The target was a polymerase beta nucleotidyltransferase domain-containing protein from Clostridia.

Target sequence: MKNRPVSQEYLENLRRAWQERARRKKEDMEKLRREALLKASAAAAHLKAKYGAAAVYLFGSLAGGGHFCKSSDIDLLVEGFPPEKSYWRMLVELEEITSPLEVSVVLAEDAVPGLREKARKEGILL

Starting binder sequence: PSLKERLEAQNQSLIQQFIRMGKYIPRELGKGEISRDYYISLIETSFAALKKALKERMEAILAAQ

Every verdict on binding came from a prediction of the interface, so structures and outcomes alike were computed, not measured.

The first variant carried I40E, in the binder's second helix, where Ile40 had rested against the target's Arg89. Predicted affinity decreased, and the starting design remained the parent, the best design so far. The variant could not be placed reliably on the target. Although glutamate can pair with arginine, nonpolar contact with the arginine's long side chain may have mattered more here.

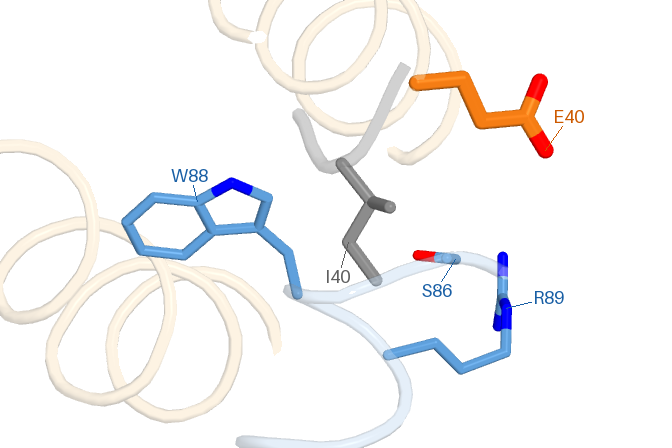
I40E overlaid on the parent's pose, with the old side chain gray, the new one orange, and target residues Ser86, Trp88 and Arg89 blue. Dashes in these pictures mark polar contacts in a single prediction; a bond that most other predictions lack is treated as absent in the text.

One turn along that helix, E44D shortened a glutamate that had hydrogen-bonded to the target's Ser86 and touched Trp88. The calculation strongly favored the swap, and this variant became the parent. Asp44 kept the bond to Ser86 but no longer leaned on Trp88. The shorter acid probably made the same bond with less flexibility to give up.

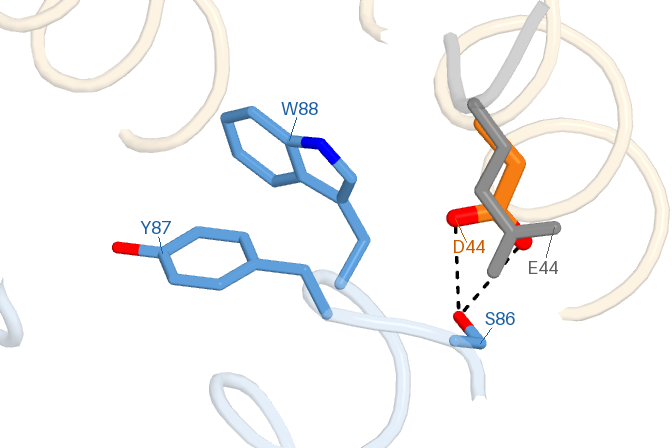
E44D beside target residues Ser86, Tyr87 and Trp88.

In the binder's first helix, P26L replaced a proline that had no consistent contact with the target. The variant ranked far worse and was dropped. It gave no dependable binding geometry, and the contacts did not explain why. Proline constrains the backbone, so an indirect effect on the helix was possible.

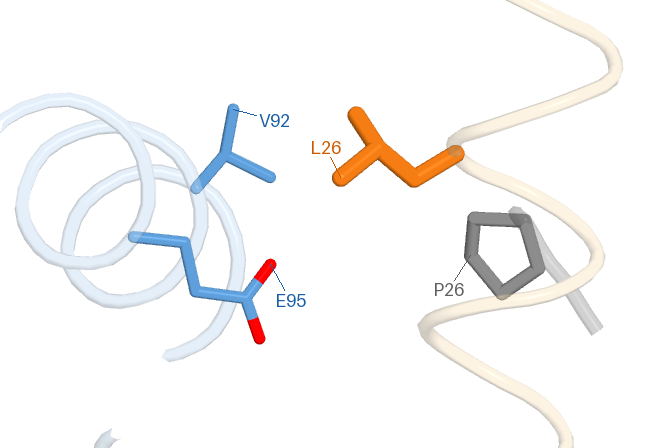
P26L near target residues Val92 and Glu95.

I19L and D37S were made together. Ile19, in the first helix, had lain against the target's Tyr87 and Trp88, while Asp37, in the second, had formed a salt bridge with the target's Arg89. Predicted affinity decreased sharply, and the parent stood. No convincing complex emerged. Altered branching beside the aromatic rings, the missing charge, or both could have been responsible.

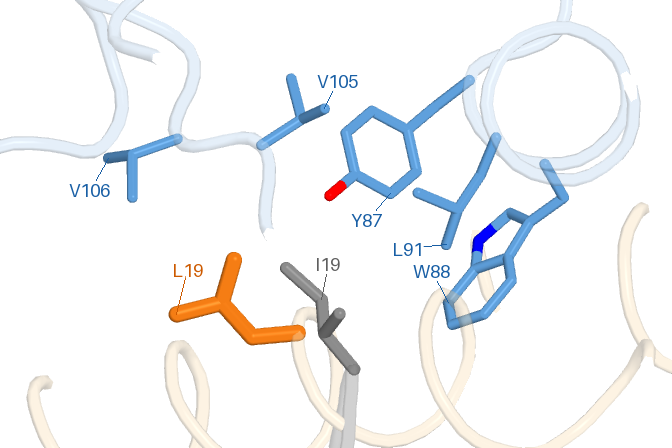
I19L overlaid on the parent's pose, with target residues Tyr87, Trp88 and Leu91.

The next variant combined K23L and D37N. The binder's Lys23, in the first helix, had touched the target's Leu91, paired with Glu102 and hydrogen-bonded to the backbone of Val103; the binder's Asp37 had paired with Arg89. The combination was computed to be unfavorable and was set aside. Leu23 lay against the target's Trp88, Leu91 and Glu95, and Asn37 hydrogen-bonded to Arg89. These contacts apparently did not make up for the lost charge pairs and backbone bond, though neither swap could be blamed alone.

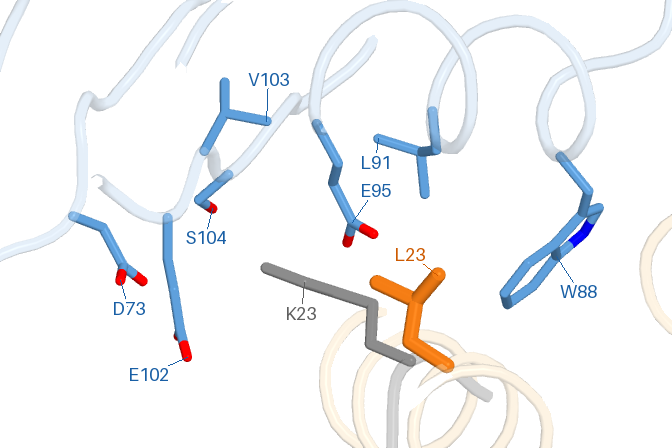
K23L among target residues Trp88, Leu91, Glu95, Glu102 and Val103.

I19V trimmed a carbon from the binder's isoleucine facing the target's Tyr87 and Trp88. This variant ranked better and took over as the parent. Val19 touched the same aromatic residues, so the contacts offered no clear reason for the gain. Valine, like isoleucine, branches close to the backbone, a shape that may have suited the site.

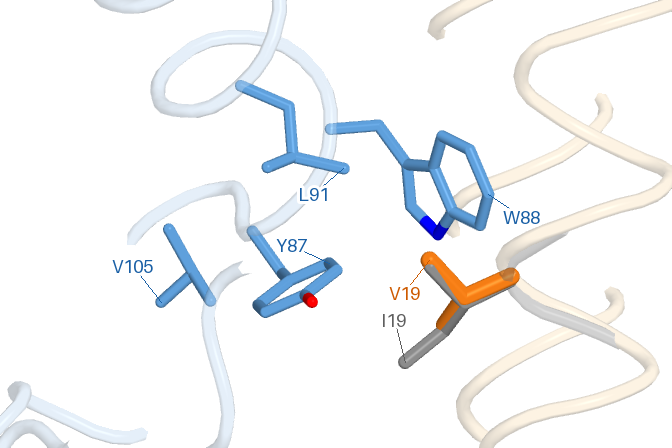
I19V facing target residues Tyr87, Trp88, Leu91 and Val105.

Earlier in the first helix, Q12F replaced a glutamine that had touched the target's Ala111 and Val112 and hydrogen-bonded to the Val112 backbone. The swap was strongly disfavored by the calculation and was not kept. The binder had no well-defined position on the target. In this parent, the ring may have been unable to settle where it could compensate for the lost hydrogen bond.

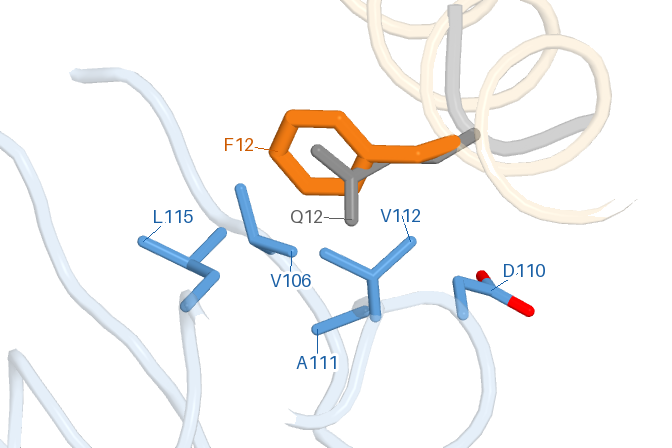
Q12F overlaid on the parent's pose, with target residues Val106, Asp110, Ala111, Val112 and Leu115.

Q12S put a small polar residue in place of the same glutamine, with its bond to the target's Val112 backbone. It ranked far worse, leaving the parent unchanged. Again there was no trustworthy complex to inspect. Serine can form hydrogen bonds, but was probably too short to reach that loop of the target.

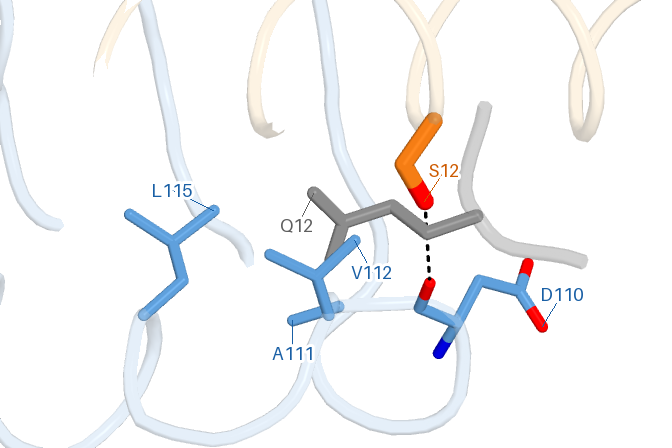
Q12S near target residues Asp110, Ala111, Val112 and Leu115.

F18Q exchanged a first-helix phenylalanine, which had lain against the target's Trp88, for a polar amide. A large decrease in predicted affinity followed, and Phe18 stayed. The variant's placement was uncertain. Glutamine likely could not supply the broad nonpolar face that a tryptophan ring prefers.

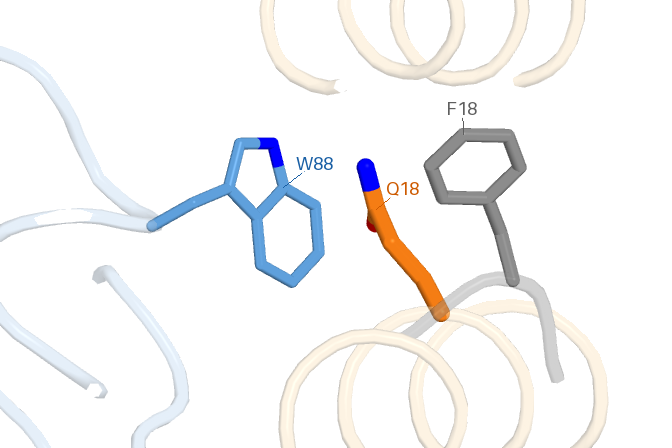
F18Q beside the target's Trp88.

From the second helix, the binder's Ile43 also touched the target's Trp88, and I43L changed its branching. Predicted affinity increased, making this variant the parent. Leu43 still met Trp88, while a variable contact between the binder's Asp44 and that tryptophan dropped away. Leucine may have fitted the ring better, and its greater preference for helices could also have helped.

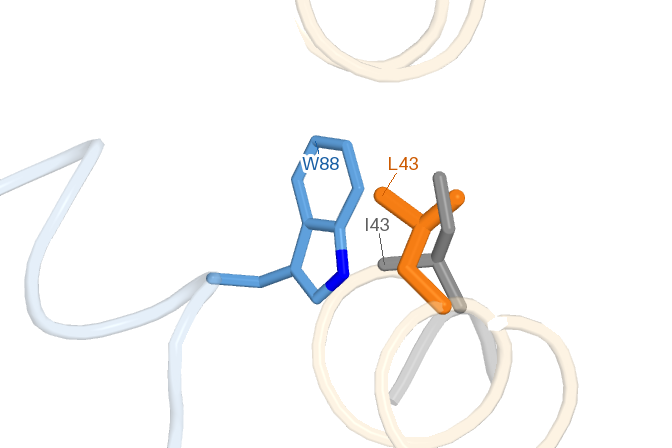
I43L next to the target's Trp88.

F47I and K51A came as a pair further along the second helix. Phe47 had rested on the target's Tyr87 and Trp88, and Lys51 had formed salt bridges with the target's Glu109 and Asp110. The pair was computed to be highly unfavorable and was discarded. No reliable bound arrangement was found. Losing the aromatic contact, the charge pairing or both could have accounted for the result.

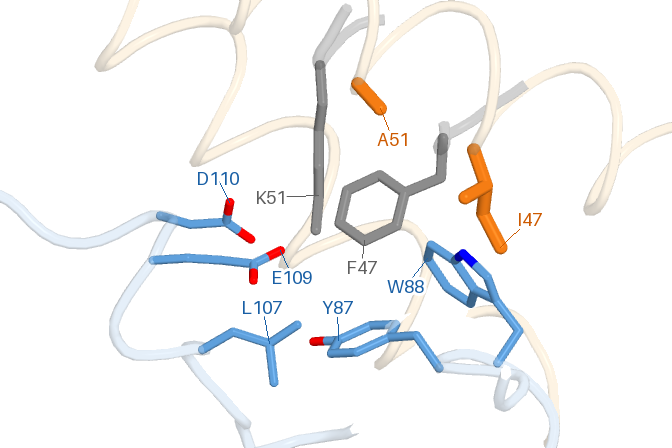
F47I and K51A overlaid on the parent's pose, with target residues Tyr87, Trp88, Glu109 and Asp110.

V19I restored isoleucine where the binder's valine met the target's Tyr87 and Trp88. The variant ranked about level with the parent, which was retained. Ile19 touched the same residues. Valine's earlier advantage thus seemed to depend on the surrounding sequence, which now included Leu43.

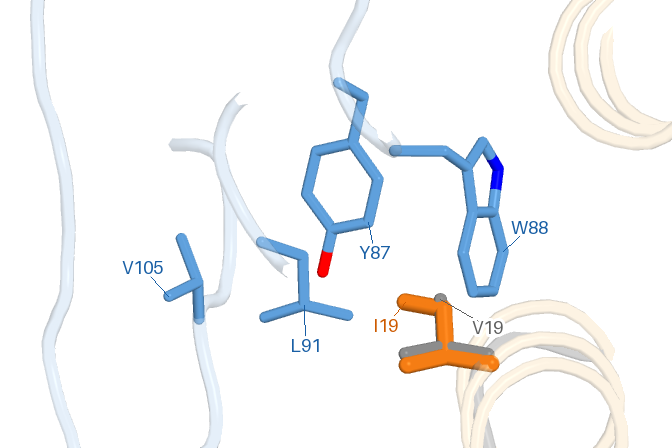
V19I with target residues Tyr87, Trp88, Leu91 and Val105.

V19M offered the target's Tyr87 and Trp88 a longer, unbranched side chain in place of that valine. The calculation disfavored it, so Val19 remained. Met19 reached the same partners, and the contacts alone did not explain the decline. Holding a flexible methionine still may have cost more than holding a compact, branched residue.

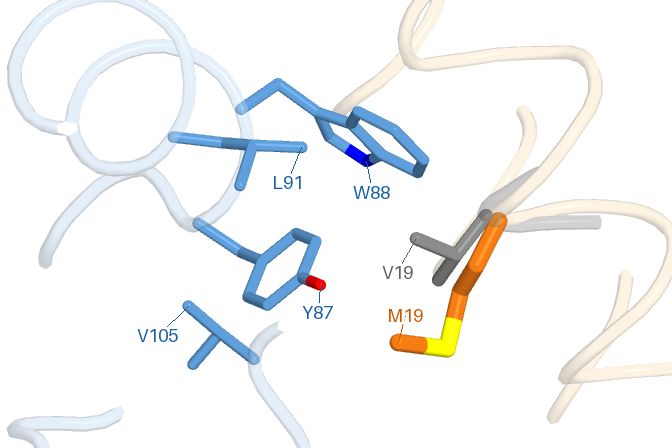
V19M with target residues Tyr87, Trp88, Leu91 and Val105.

In the second helix, I40M replaced an isoleucine that now touched both Trp88 and Arg89 of the target. The variant ranked worse and was not carried forward. Met40 kept those contacts and extended to the target's Val92, but the binder's Arg36 lost its salt bridge to the target's Glu96. The wider reach probably did not compensate for giving up isoleucine's compact fit.

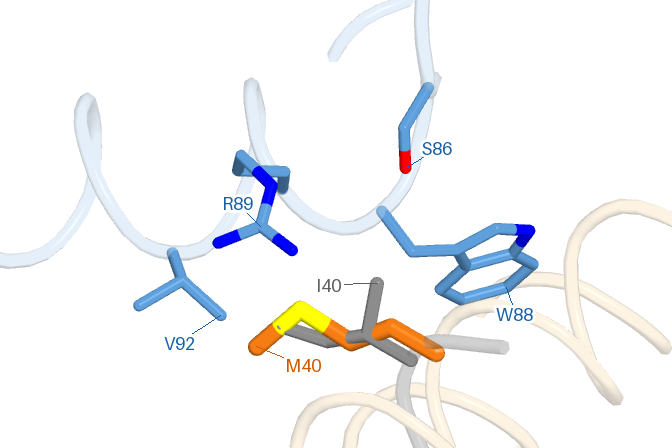
I40M among target residues Ser86, Trp88, Arg89 and Val92.

I15K introduced a positive charge in the first helix, where Ile15 had sat against the target's Asp110. Predicted affinity decreased, and the parent was kept. Lys15 nevertheless formed a salt bridge with Asp110, and the binder's Lys23 and Asp44 gained contacts with the target's Glu95 and Trp88, respectively. The new charge pair may not have repaid the cost of ordering a lysine and stripping away its water.

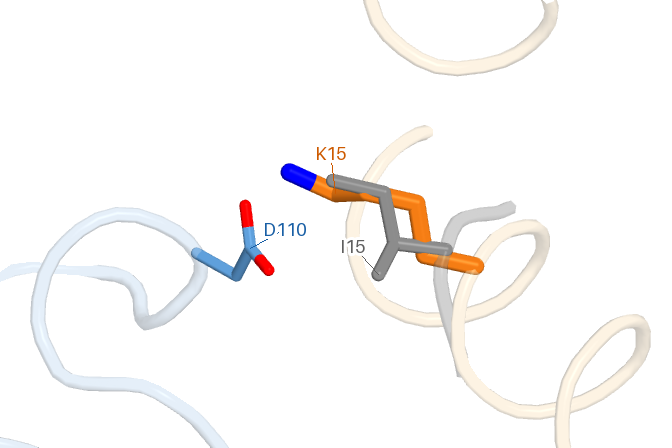
I15K beside the target's Asp110.

R36K changed the basic group of a second-helix residue that had touched the target's Val92 and paired with Glu96. Predicted affinity was essentially unchanged, and Arg36 stayed. Lys36 only grazed Val92 and made no bridge to Glu96, while the binder's Arg27 lost its bridge to the target's Glu95. Those charge pairs appeared to contribute little.

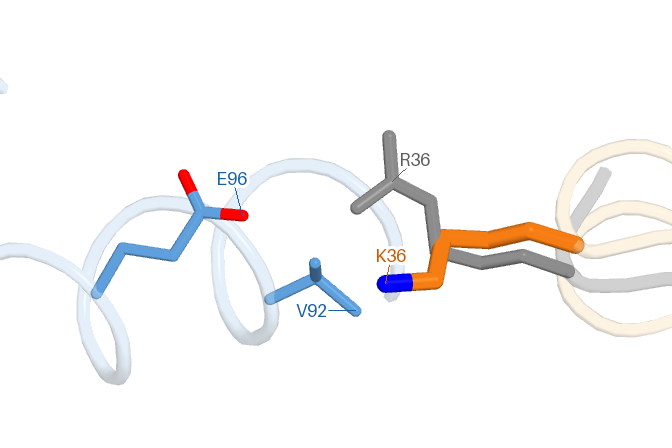
R36K near target residues Val92 and Glu96.

R27Y replaced that first-helix arginine, which in the parent had formed salt bridges with the target's Glu95 and Glu102. The swap was strongly disfavored by the calculation and was dropped. Tyr27 found no lasting partner on the target. A positive charge near this acidic patch seemed to matter, even if the particular bridge to Glu95 was dispensable.

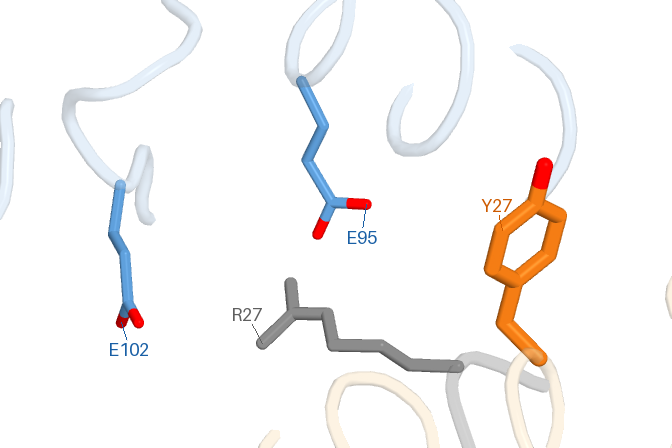
R27Y near target residues Glu95 and Glu102.

Q12F and P26L were then combined in the first helix. Gln12 had touched the target's Ala111 and Val112 and bonded to the Val112 backbone, whereas Pro26 had made no regular contact. The pair was computed to be favorable, and the variant became the parent. Phe12 gave up the hydrogen bond but nestled among the target's Val106, Asp110, Ala111, Val112 and Leu115, while Leu26 merely brushed the target's Trp88 and Val92. Each swap alone had ranked far worse in an earlier parent. Removing the proline may have let the helix present the ring to this largely nonpolar patch, although the intervening swaps could also have contributed.

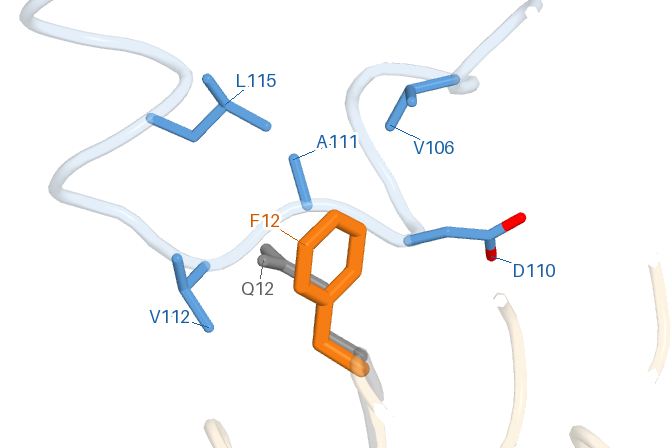
Q12F among target residues Val106, Asp110, Ala111, Val112 and Leu115.

In this new parent, V19I again enlarged the valine lying against the target's Tyr87 and Trp88. The calculation showed no real preference, and Val19 was retained. Ile19 preserved the same contacts, suggesting that the site accommodated either residue.

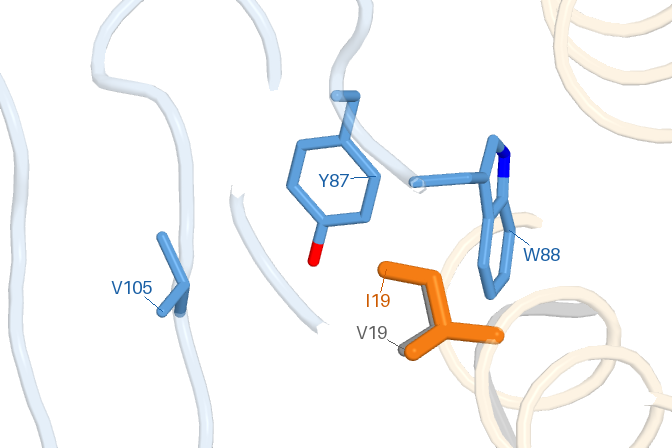
V19I facing target residues Tyr87, Trp88 and Val105.

The best design overall carried Q12F, I19V, P26L, I43L and E44D. It ranked far better than the starting binder, and its interface was predicted with confidence.

Final binder sequence: PSLKERLEAQNFSLIQQFVRMGKYILRELGKGEISRDYYISLLDTSFAALKKALKERMEAILAAQ

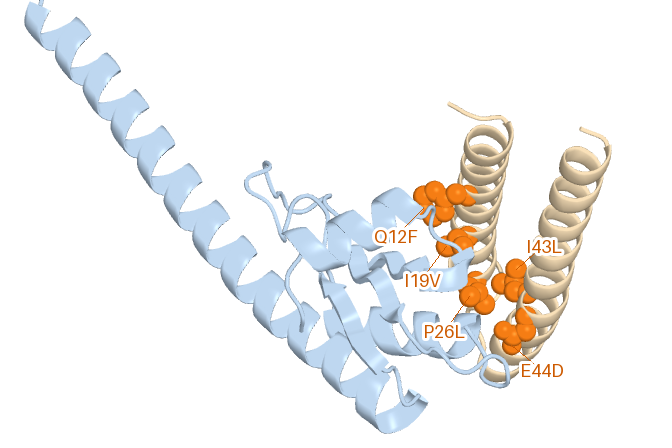
The whole final complex, with the target pale blue, the binder pale orange, and side chains that differ from the start as orange spheres.

The predictions favored a binder that surrounded the target's Tyr87 and Trp88 with nonpolar side chains from both helices: aromatic Phe18 and Phe47, valine or isoleucine at position 19, isoleucine at 40 and leucine at 43. Shape counted, since methionine ranked worse at both 19 and 40. The target's patch around Val112 was best served by the binder's Phe12 together with Leu26; with proline at 26, glutamine was preferred at 12.

Around that core, the predictions favored a short acid at binder position 44 for the target's Ser86, and Arg27 near the target's Glu95 and Glu102, although that arginine was not a steady contact in the final complex. The best design also paired its Lys23, Asp37 and Lys51 with the target's Glu102, Arg89 and Asp110, respectively, but these were only tested in double swaps. Binder position 36 accepted arginine or lysine. The changes to avoid, by these predictions, were polar or charged replacements at binder positions 15, 18 and 40, serine at 12, tyrosine at 27, and either Q12F or P26L without the other.